The target was YurZ, an alkylhydroperoxidase/carboxymuconolactone decarboxylase family protein from Bacillaceae.

Target sequence: MSSMVELKHLQQLNAQVTSDIEKLNEHYPEIQKSYLQLQDDVLEDGYVSRKDKELILVGINAARRYEKGMIHHTKRAIDSGATIHELVETLTPCILSRGIPAWLEGIKAIDYAQDYLGEKDVNLEHPGEVSDISTIQEALDYFKTEANGQKPNWVSLLQSEAEHVLLHYGQLRSSILKDGYLERKMKEFTLIGINVAEQYEEGVRLHVNAAKKLGATPEELAEVALTATLTAGIPAWFEISEYL

Starting minibinder: NARLDRVIARIFRLFTDFLENIMIIAVYLPNAKEIYQQLLDDEAEILAGLERALEADGDPERQEELIDKLEALVDRMEERLDDAVEEAEEAKRQ

Co-folded model of the target and the binder:
């Protein structure tokens, strides 16, 4: 019955989108044509693969809770060779920036992918799931390293006010961002896109720097920025290009 | 029912293929409005057929007959969408 509900929802989206596109095309057909050409140019294989660009857009749309975009890009990612494991791993970073509600939105994409592929019993065991963090000091060292050697004030405050939360958040964050079916660099690209769509400049800077440490090139980061423009508009390019 | 699961997956692909191609059809085909209405009607018939096939669980012979009819509906929409997309892609290459 979950599949029937999801298909009825998709039908309703199709009816709404056809009506909206007909209205726009009636008055502004050249805008639609130009956008379609831009989308094709942005999403072609490049320094970042088509598959990875689609996965980034799945993560951004889940974080923004835009179901239509999330399902659209989920299908395109799968058709480009993405696995359910890779979909899960582009979606778990959403927990870090938008919390459990974004992850719950992302579950709809996983449910769709299982139905689309006919794969009900996917083993979701993460190959690098076990965190190396088991003590408060290890959590402190982790966040210090992630912040380029300087312990952030928010970490110090969390340590003093809720030490066990700091430990468990460190375990959560490190487990999400470990290499798995997706490399951490790819998870960082998704977080760059999410943070630029959220207009959170410090998050963009943090994750661009993390991606660079992982070997991201200016060409890869430029393509991440261009991919993000499809949902966040040209300000995504302005924001990310400052850090190329 | 493995057959029904495969048909459901096919329906998801088809409805999403429609969504993916709405803009190219609008931009390049002058009869887009008619094509959309036909595809939306196809979707409604497919959902009604799927509901009937799901409701026939526990009556295997009846369910298989309903799945046959459902697959024919899916075939029809798939052909209509594929033809529209092919025509739009050809026009785009002009």
């Amino acid at each position: 019955m979950s599949s029937m509900v999801e298909l009825k929802h998709l039908q309703q989206l199709n009816a709404q989108v056809t009506s909206d596109i007909e209205k726009l095309n009636e008055h502004y057909p050249e805008i639609q044509k130009s956008y379609l050409q831009l989308q094709d140019d942005v999403l072609e294989d490049g320094y970042v693969s088509r598959k990875d660009k689609e996965l980034i857009l799945v993560g951004i749309n889940a974080a923004r809770r835009y179901e239509k975009g999330m399902i659209h890009h989920t299908k395109r990612a799968i058709d480009s060779g993405a696995t359910i494991h890779e979909l899960v791993e582009t979606l778990t970073p959403c927990i870090l920036s938008r919390g459990i509600p974004a992850w719950l939105e992302g579950i709809k994409a996983i449910d769709y992918a299982q139905d689309y592929l006919g794969e009900k019993d996917v083993n979701l065991e993460h190959p690098g799931e076990v965190s190396d963090i088991s003590t408060i000091q290890e959590a402190l060292d982790y966040f210090k390293t992630e912040a380029n050697g300087q312990k952030p004030n928010w970490v110090s405050l969390l340590q003093s006010e809720a030490e066990h939360v700091l430990l468990h958040y460190g375990q959560l964050r490190s487990s999400i961002l470990k290499d798995g079916y997706l490399e951490r660099k790819m998870k960082e690209f998704t977080l760059i896109g999410i943070n630029v769509a959220e207009q959170y400049e410090e998050g963009v800077r943090l994750h661009v720097n993390a991606a660079k440490k992982l070997g991201a090139t200016p060409e890869e980061l430029a393509e991440v920025a261009l991919t993000a423009t499809l949902t966040a508009g040209i300000p995504a390019w302005f924001e990310i290009s400052e850090y190329l | 029912n493995a057959r029904l699961d495969r048909v459901i997956a096919r329906i998801f692909r088809l409805f999403t293929d429609f969504l993916e191609n709405i803009m190219i059809i609008a931009v390049y085909l002058p009869n887009a409005k008619e094509i959309y209405q036909q595809l939306l009607d196809d979707e409604a018939e497919i959902l009604a057929g799927l509901e009937r096939a799901l409701e026939a669980d526990g009556d295997p012979e009846r369910q298989e007959e309903l799945i046959d009819k459902l697959e024919a509906l899916v075939d029809r929409m798939e052909e209509r969408l594929d033809d529209a997309v092919e025509e739009a892609e050809e026009a785009k290459r002009q």

Every structure here, and every gain, loss or lack of change in binding, is a computed estimate rather than a measurement.

## Mutant 1

We began with Glu20Ala, Tyr36Trp and Glu43Arg in the binder. Glu20 had formed salt bridges with target Lys75 and Arg76, Tyr36 had rested on target Thr18 and Glu22, and Glu43 had hydrogen-bonded to target Asn14. Predicted binding was far weaker than for the starting design, our reference. No reliable complex emerged; losing the salt bridges may have contributed.

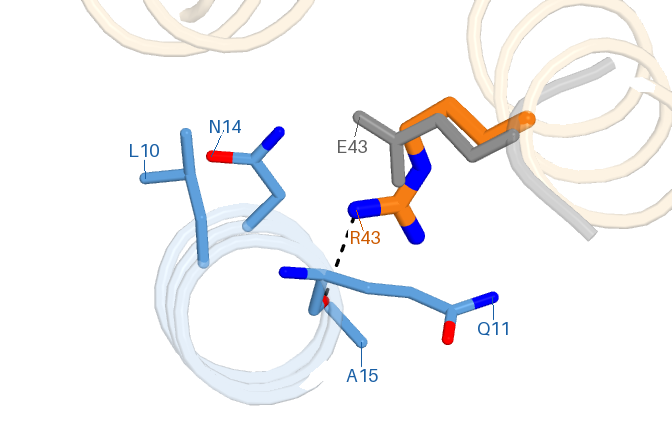
Glu43Arg near target Gln11 and Asn14, with the old side chain gray, the new one orange and target residues blue. Only one of the repeated predictions is pictured each time, with dashes for its possible hydrogen bonds; the text follows the consensus of the predictions, so the two can differ.

## Mutant 2

Next came Leu19Trp, Ile22Tyr and Tyr36Leu. Leu19 had touched target Val17, and Ile22 target Val17, Thr18 and Ile21, with Tyr36 also on Thr18. The calculation disfavored the combination. Trp19 reached target Lys68, Ile71 and His72, but Tyr22 lost Thr18 and Leu36 lost Glu22. Perhaps the new rings fitted poorly, though no substitution was isolated.

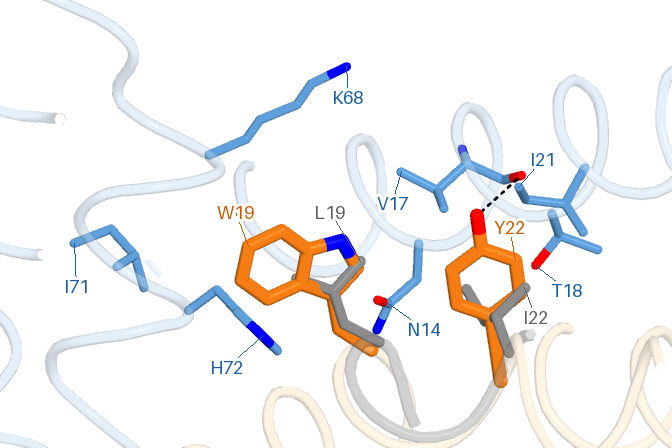
Leu19Trp and Ile22Tyr beside target Val17, Ile21, Ile71 and His72.

## Mutant 3

This mutant combined Asp5Pro, Glu43Gln and Lys92Asn. Asp5 had no lasting target contact, Glu43 met target Gln11 and Asn14, and Lys92, in the binder's third helix, paired with target Asp40. The set was expected to reduce affinity sharply, and its placement was uncertain. Proline may have disturbed the first helix, and asparagine could not preserve the salt bridge.

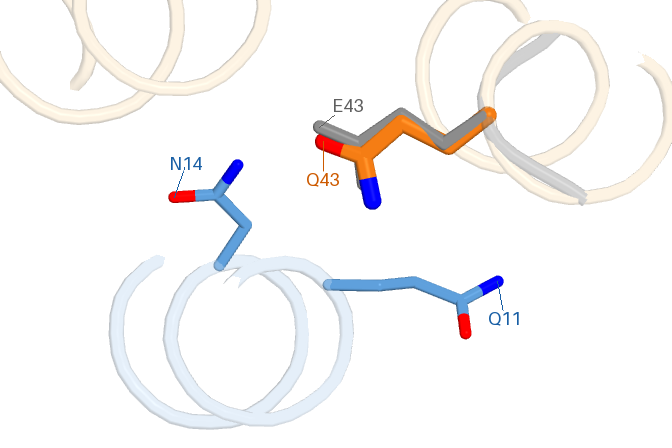
Glu43Gln near target Gln11 and Asn14, overlaid on the reference pose.

## Mutant 4

Ala9Asn, Phe15Ile and Phe18Leu all fell in the first helix. Ala9 had grazed target Asp115 and Tyr116, Phe15 had covered target Leu7 and Leu10, and Phe18 target Asn14 and Thr18. Predicted binding was essentially unchanged, and the reference stayed. Asn9 hydrogen-bonded to the Asp115 backbone, while the smaller side chains gave up Leu7 and Thr18. These effects may have cancelled.

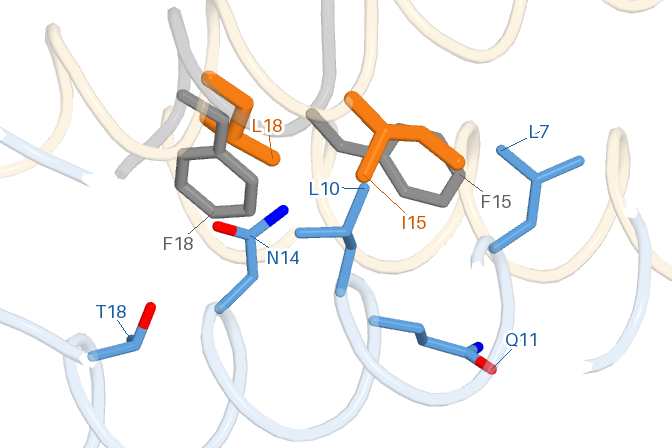
Phe15Ile and Phe18Leu facing target Leu7, Leu10, Asn14 and Thr18.

## Mutant 5

Glu51Lys reversed a charge in the second helix, where the glutamate only brushed target Met4. The calculation strongly disfavored it and gave no dependable binding mode. So marginal a contact did not explain the result.

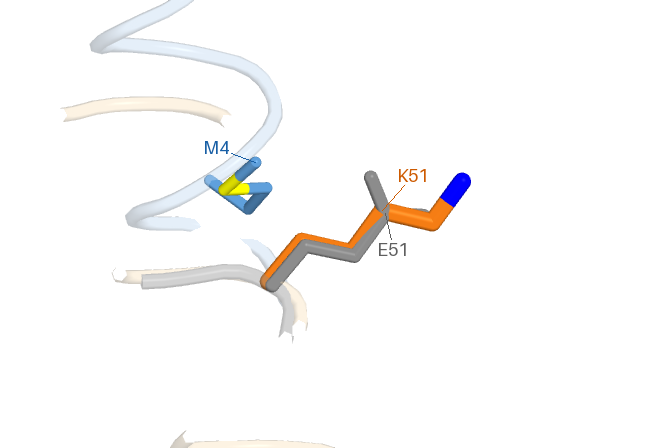
Glu51Lys near target Met4, overlaid on the reference pose.

## Mutant 6

Lys33Leu replaced a second-helix lysine that lay against target Glu22. Predicted binding fell steeply, and the complex could not be modelled with confidence. A positive charge may suit the neighborhood of that acidic residue, although no salt bridge had been seen.

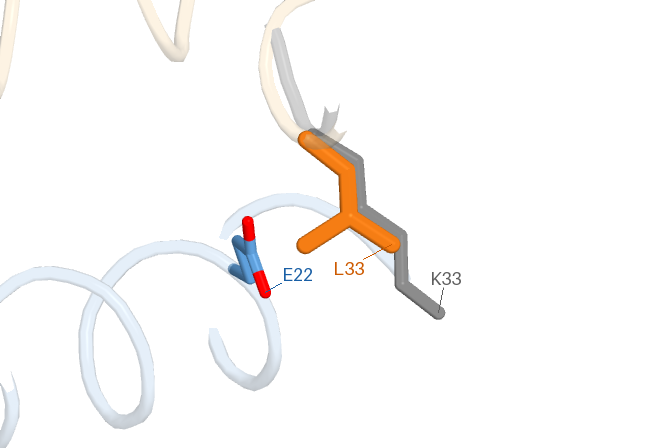
Lys33Leu near target Glu22, overlaid on the reference pose.

## Mutant 7

Thr16Ser removed a methyl group from a residue that touched target Lys75 and hydrogen-bonded to target Tyr112. This was expected to enhance affinity, and the mutant became the reference. Serine kept both interactions and added contact with target Tyr116. Presumably the smaller side chain let the helix settle closer while still supplying a hydroxyl.

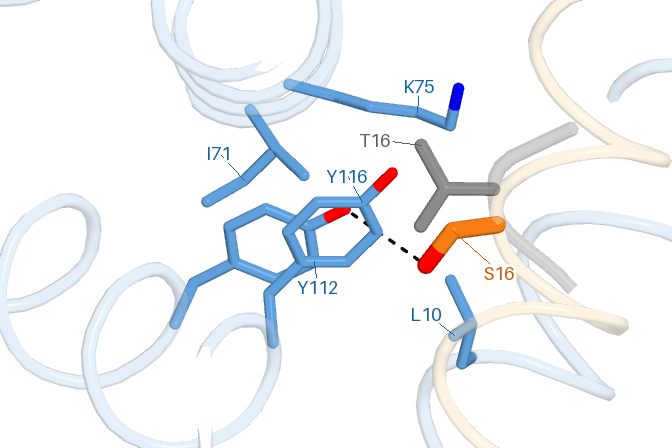
Thr16Ser among target Lys75, Tyr112 and Tyr116.

## Mutant 8

With Ser16 in place, Glu51His revisited the glutamate at the fringe of target Met4. Predicted binding was much weaker, with no trustworthy pose. Like lysine, histidine removed a negative charge, which might matter to the binder's own helices or its overall electrostatics. The contacts offered no answer.

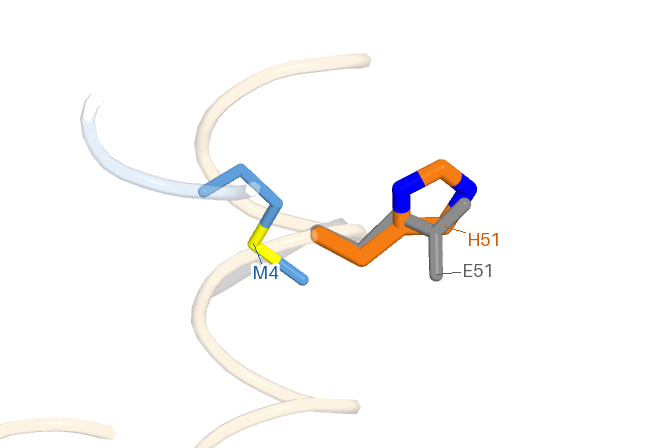
Glu51His near target Met4, overlaid on the reference pose.

## Mutant 9

Glu20Asp shortened the side chain that bridged to target Lys75 and Arg76, close to target Asp79. It was heavily disfavored by the calculation, which found no convincing complex. The charge was conserved, so the shorter reach may have been the difficulty, at least with the rest of the binder as it then stood.

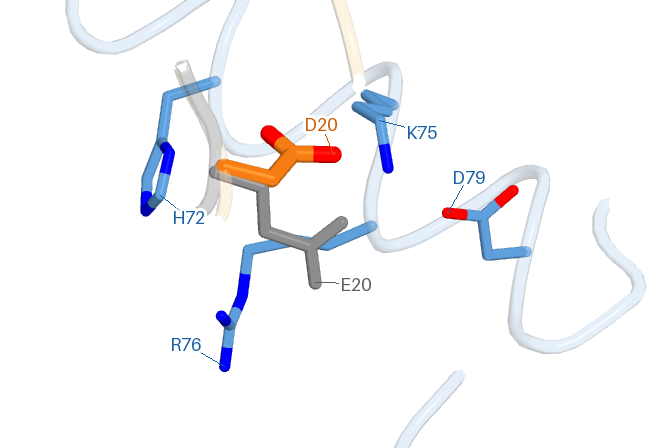
Glu20Asp near target Lys75, Arg76 and Asp79, overlaid on the reference pose.

## Mutant 10

Here Ser16Thr accompanied Ile22Phe and Tyr36Leu. Ser16 had contacted target Lys75, Tyr112 and Tyr116, while Ile22 and Tyr36 shared target Thr18. Together they were expected to reduce affinity greatly. Thr16 lost Tyr116, Phe22 lost Thr18, and Leu36 scarcely reached the target. Undoing the serine probably cost something, and a ring at position 22 may again have fitted badly.

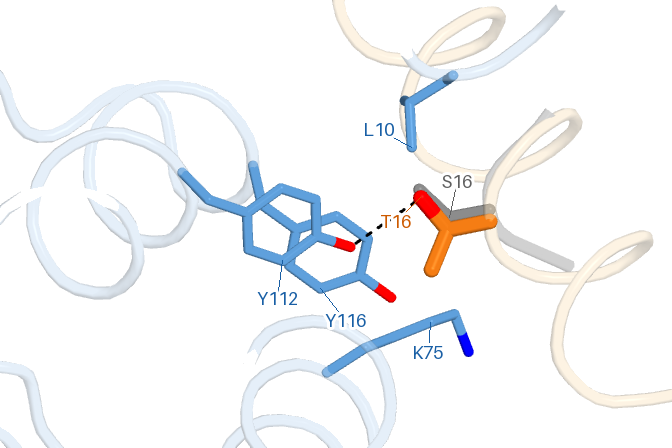
Ser16Thr among target Lys75, Tyr112 and Tyr116.

## Mutant 11

Lys92Tyr changed only the binder's salt-bridge partner for target Asp40. Predicted binding became far weaker, and no pose was credible. Since tyrosine is neutral, the likely cause was the loss of that charge pair.

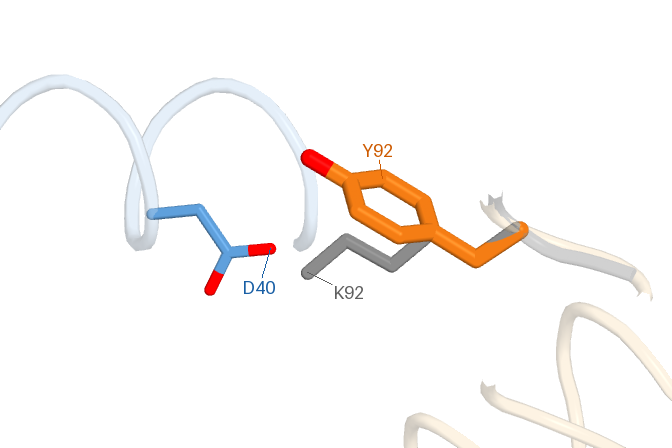
Lys92Tyr near target Asp40, overlaid on the reference pose.

## Mutant 12

Phe15Trp enlarged the ring lying on target Leu7 and Leu10. The calculation disfavored this by a wide margin and could not place the binder reliably. Isoleucine had been tolerated here alongside other substitutions, so this hydrophobic patch probably lacked room for anything much larger than phenylalanine.

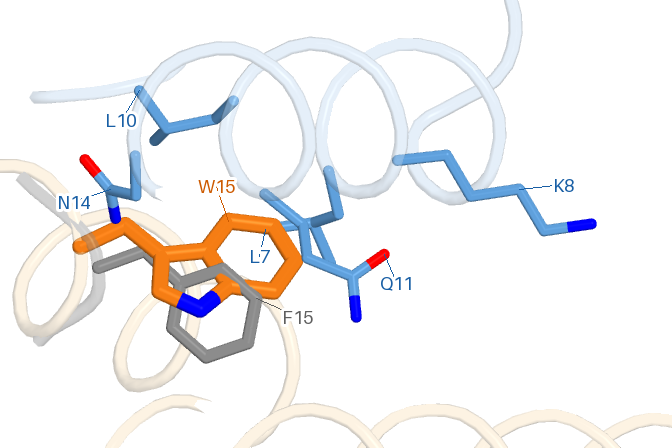
Phe15Trp near target Leu7 and Leu10, overlaid on the reference pose.

## Mutant 13

Then came Arg13Phe, Ile24Phe and Leu47Gly. Arg13 had engaged target Tyr116, Ile24 target Leu36, and Leu47 target Met4, Leu7, Lys8 and Gln11. A large reduction in affinity was expected, and the pose was unresolved. Glycine removes side-chain packing and destabilizes helices, making it a plausible cause, but either phenylalanine could have contributed.

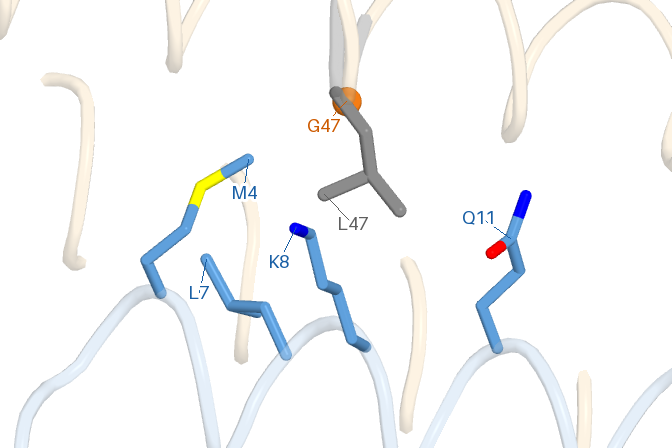
Leu47Gly near target Met4, Leu7, Lys8 and Gln11, overlaid on the reference pose.

## Mutant 14

Glu20Asp returned, now with Ile22Gln and Leu40Gln. Glu20 had paired with target Lys75 and Arg76, Ile22 had sat on target Val17, Thr18 and Ile21, and Leu40 on target Asn14 and Ala15. Predicted binding was stronger, and all three substitutions entered the reference.

Gln22 hydrogen-bonded to the side chains and backbone of Asn14 and Thr18, and Gln40 also bonded to Thr18. Asp20 retained the salt bridges and gained a hydrogen bond to target His72. Amides plausibly suited this polar stretch better than hydrocarbons did. Because Glu20Asp alone had been disfavored, its effect apparently depended on one or both glutamines.

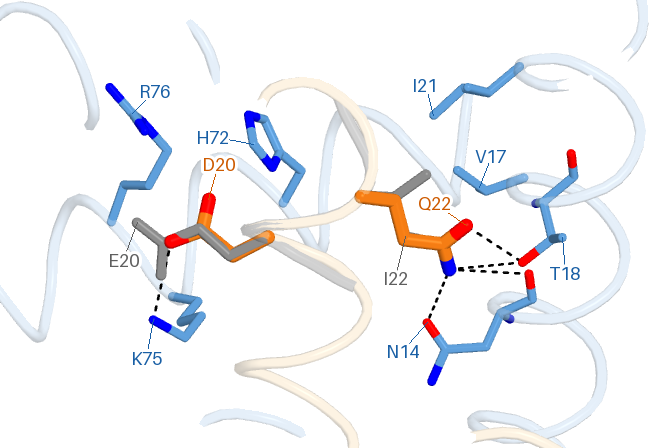
Ile22Gln and Glu20Asp with target Asn14, Thr18, His72, Lys75 and Arg76.

## Mutant 15

Tyr36Leu was now tried alone, replacing the ring against target Thr18 and Glu22. The calculation favored it, and it was carried forward. Leucine kept only Thr18, but binder Gln40 now nestled against that threonine too, and binder Met23 reached target Ile21. Less bulk may have helped the neighbors settle. The earlier mutants carrying this leucine had lacked the glutamines and had rings at position 22.

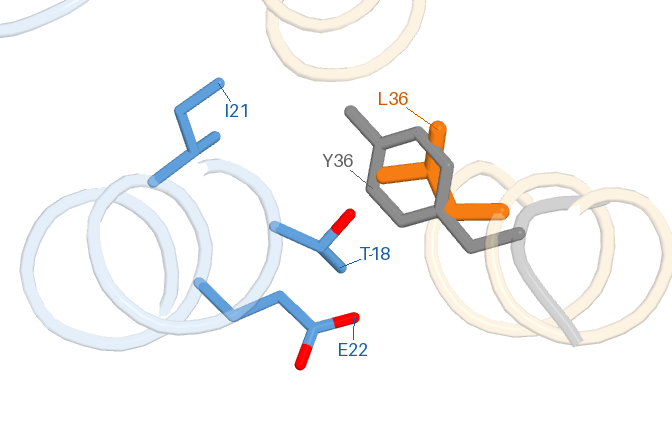
Tyr36Leu beside target Thr18, Ile21 and Glu22.

## Mutant 16

Ala26Gln, Lys33Asp and Lys92Tyr followed. Ala26 had hydrogen-bonded through its backbone to target Asn25, Lys33 had skimmed target Glu22, and Lys92 had paired with target Asp40. Predicted binding was much weaker. Gln26 added hydrogen bonds to the target backbone, but Asp33 put a negative charge beside Glu22, and Tyr92 traded the salt bridge for a hydrogen bond. The charge changes probably outweighed any gain, consistent with the earlier losses of each lysine.

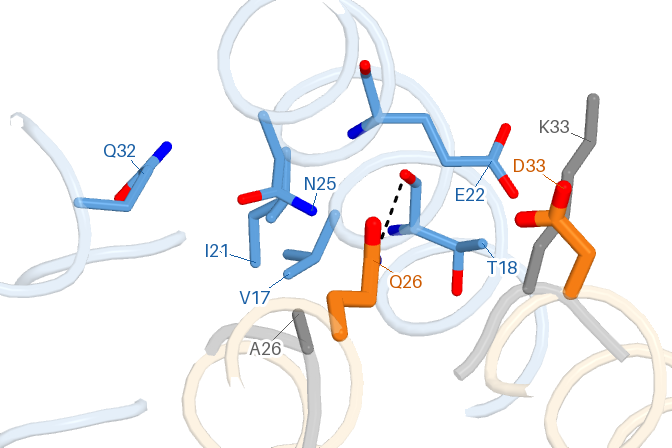
Ala26Gln and Lys33Asp near target Thr18, Ile21, Glu22 and Asn25.

## Mutant 17

Ala26Ile enlarged the small residue whose backbone bonded to target Asn25. It was expected to reduce affinity. Isoleucine added packing with target Ile21, Glu22 and Asn25, yet binder Asp20 lost its hydrogen bond to target His72, and binder Gln40 packed less well on target Thr18. The extra bulk may have nudged the binder out of position.

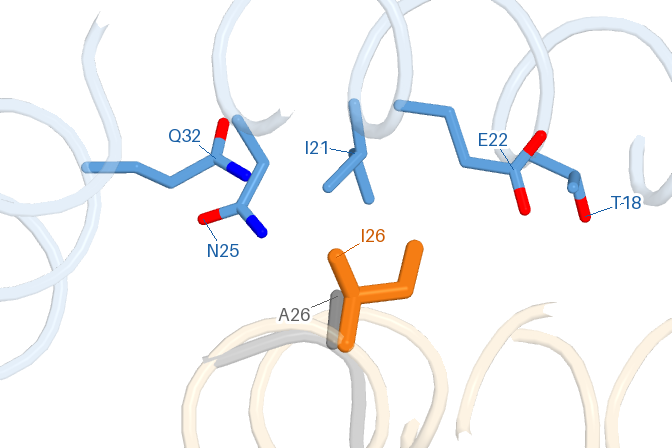
Ala26Ile beside target Ile21, Glu22 and Asn25.

## Mutant 18

Val27Ala trimmed a side chain resting on target Gln32, Lys33 and Leu36. This was disfavored by the calculation. Alanine no longer reached target Leu36, binder Ile24 lost it too, and binder Asp20 lost its bond to target His72. Valine's methyl groups probably helped anchor this end of the helix.

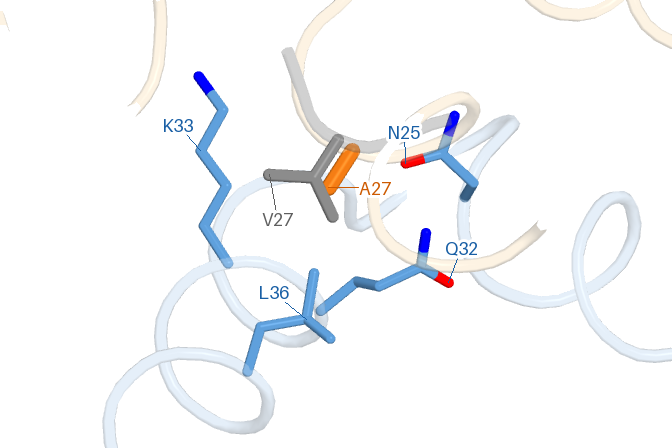
Val27Ala facing target Gln32, Lys33 and Leu36.

## The resulting design

The best design was mutant 15, carrying Thr16Ser, Glu20Asp, Ile22Gln, Tyr36Leu and Leu40Gln. Its predicted binding was far stronger than the starting design's, and its interface was modelled with confidence.

Final sequence: NARLDRVIARIFRLFSDFLDNQMIIAVYLPNAKEILQQLQDDEAEILAGLERALEADGDPERQEELIDKLEALVDRMEERLDDAVEEAEEAKRQ

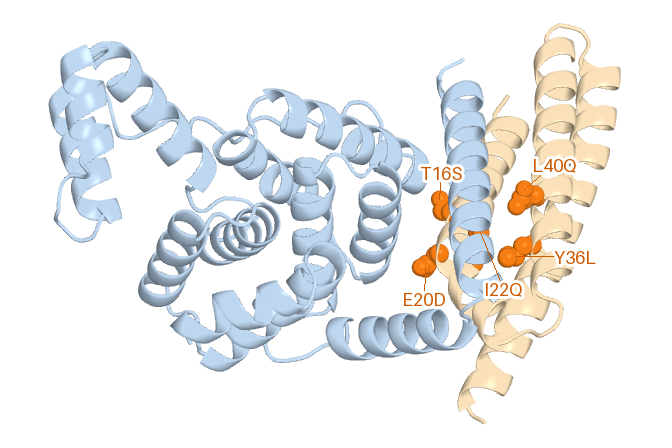
The final complex, with the target pale blue, the binder pale orange and the substituted side chains as orange spheres.

So what did this target want? The predictions favored hydrophobic side chains at both ends of the interface: binder Ile11, Phe12, Phe15, Leu47 and Leu50 around target Met4, Leu7 and Leu10, and binder Met23, Ile24 and Val27 on target Leu36. In between, they favored polar partners for target Asn14 and Thr18, namely Gln22, Gln40 and Glu43, with a compact leucine at position 36 once the glutamines were present.

They also favored a small hydroxyl at position 16 for target Tyr112, lysine at 92 for target Asp40, and an acid at 20 for target Lys75 and Arg76, with aspartate favored only in the glutamines' company.

The substitutions to avoid, by these calculations, were extra bulk at 15 or 26, trimming Val27, and replacing Lys33, Glu51 or Lys92. Rings at 22 and glycine at 47 were also suspect, though tested only in combination. Extra contacts alone did not ensure stronger predicted binding.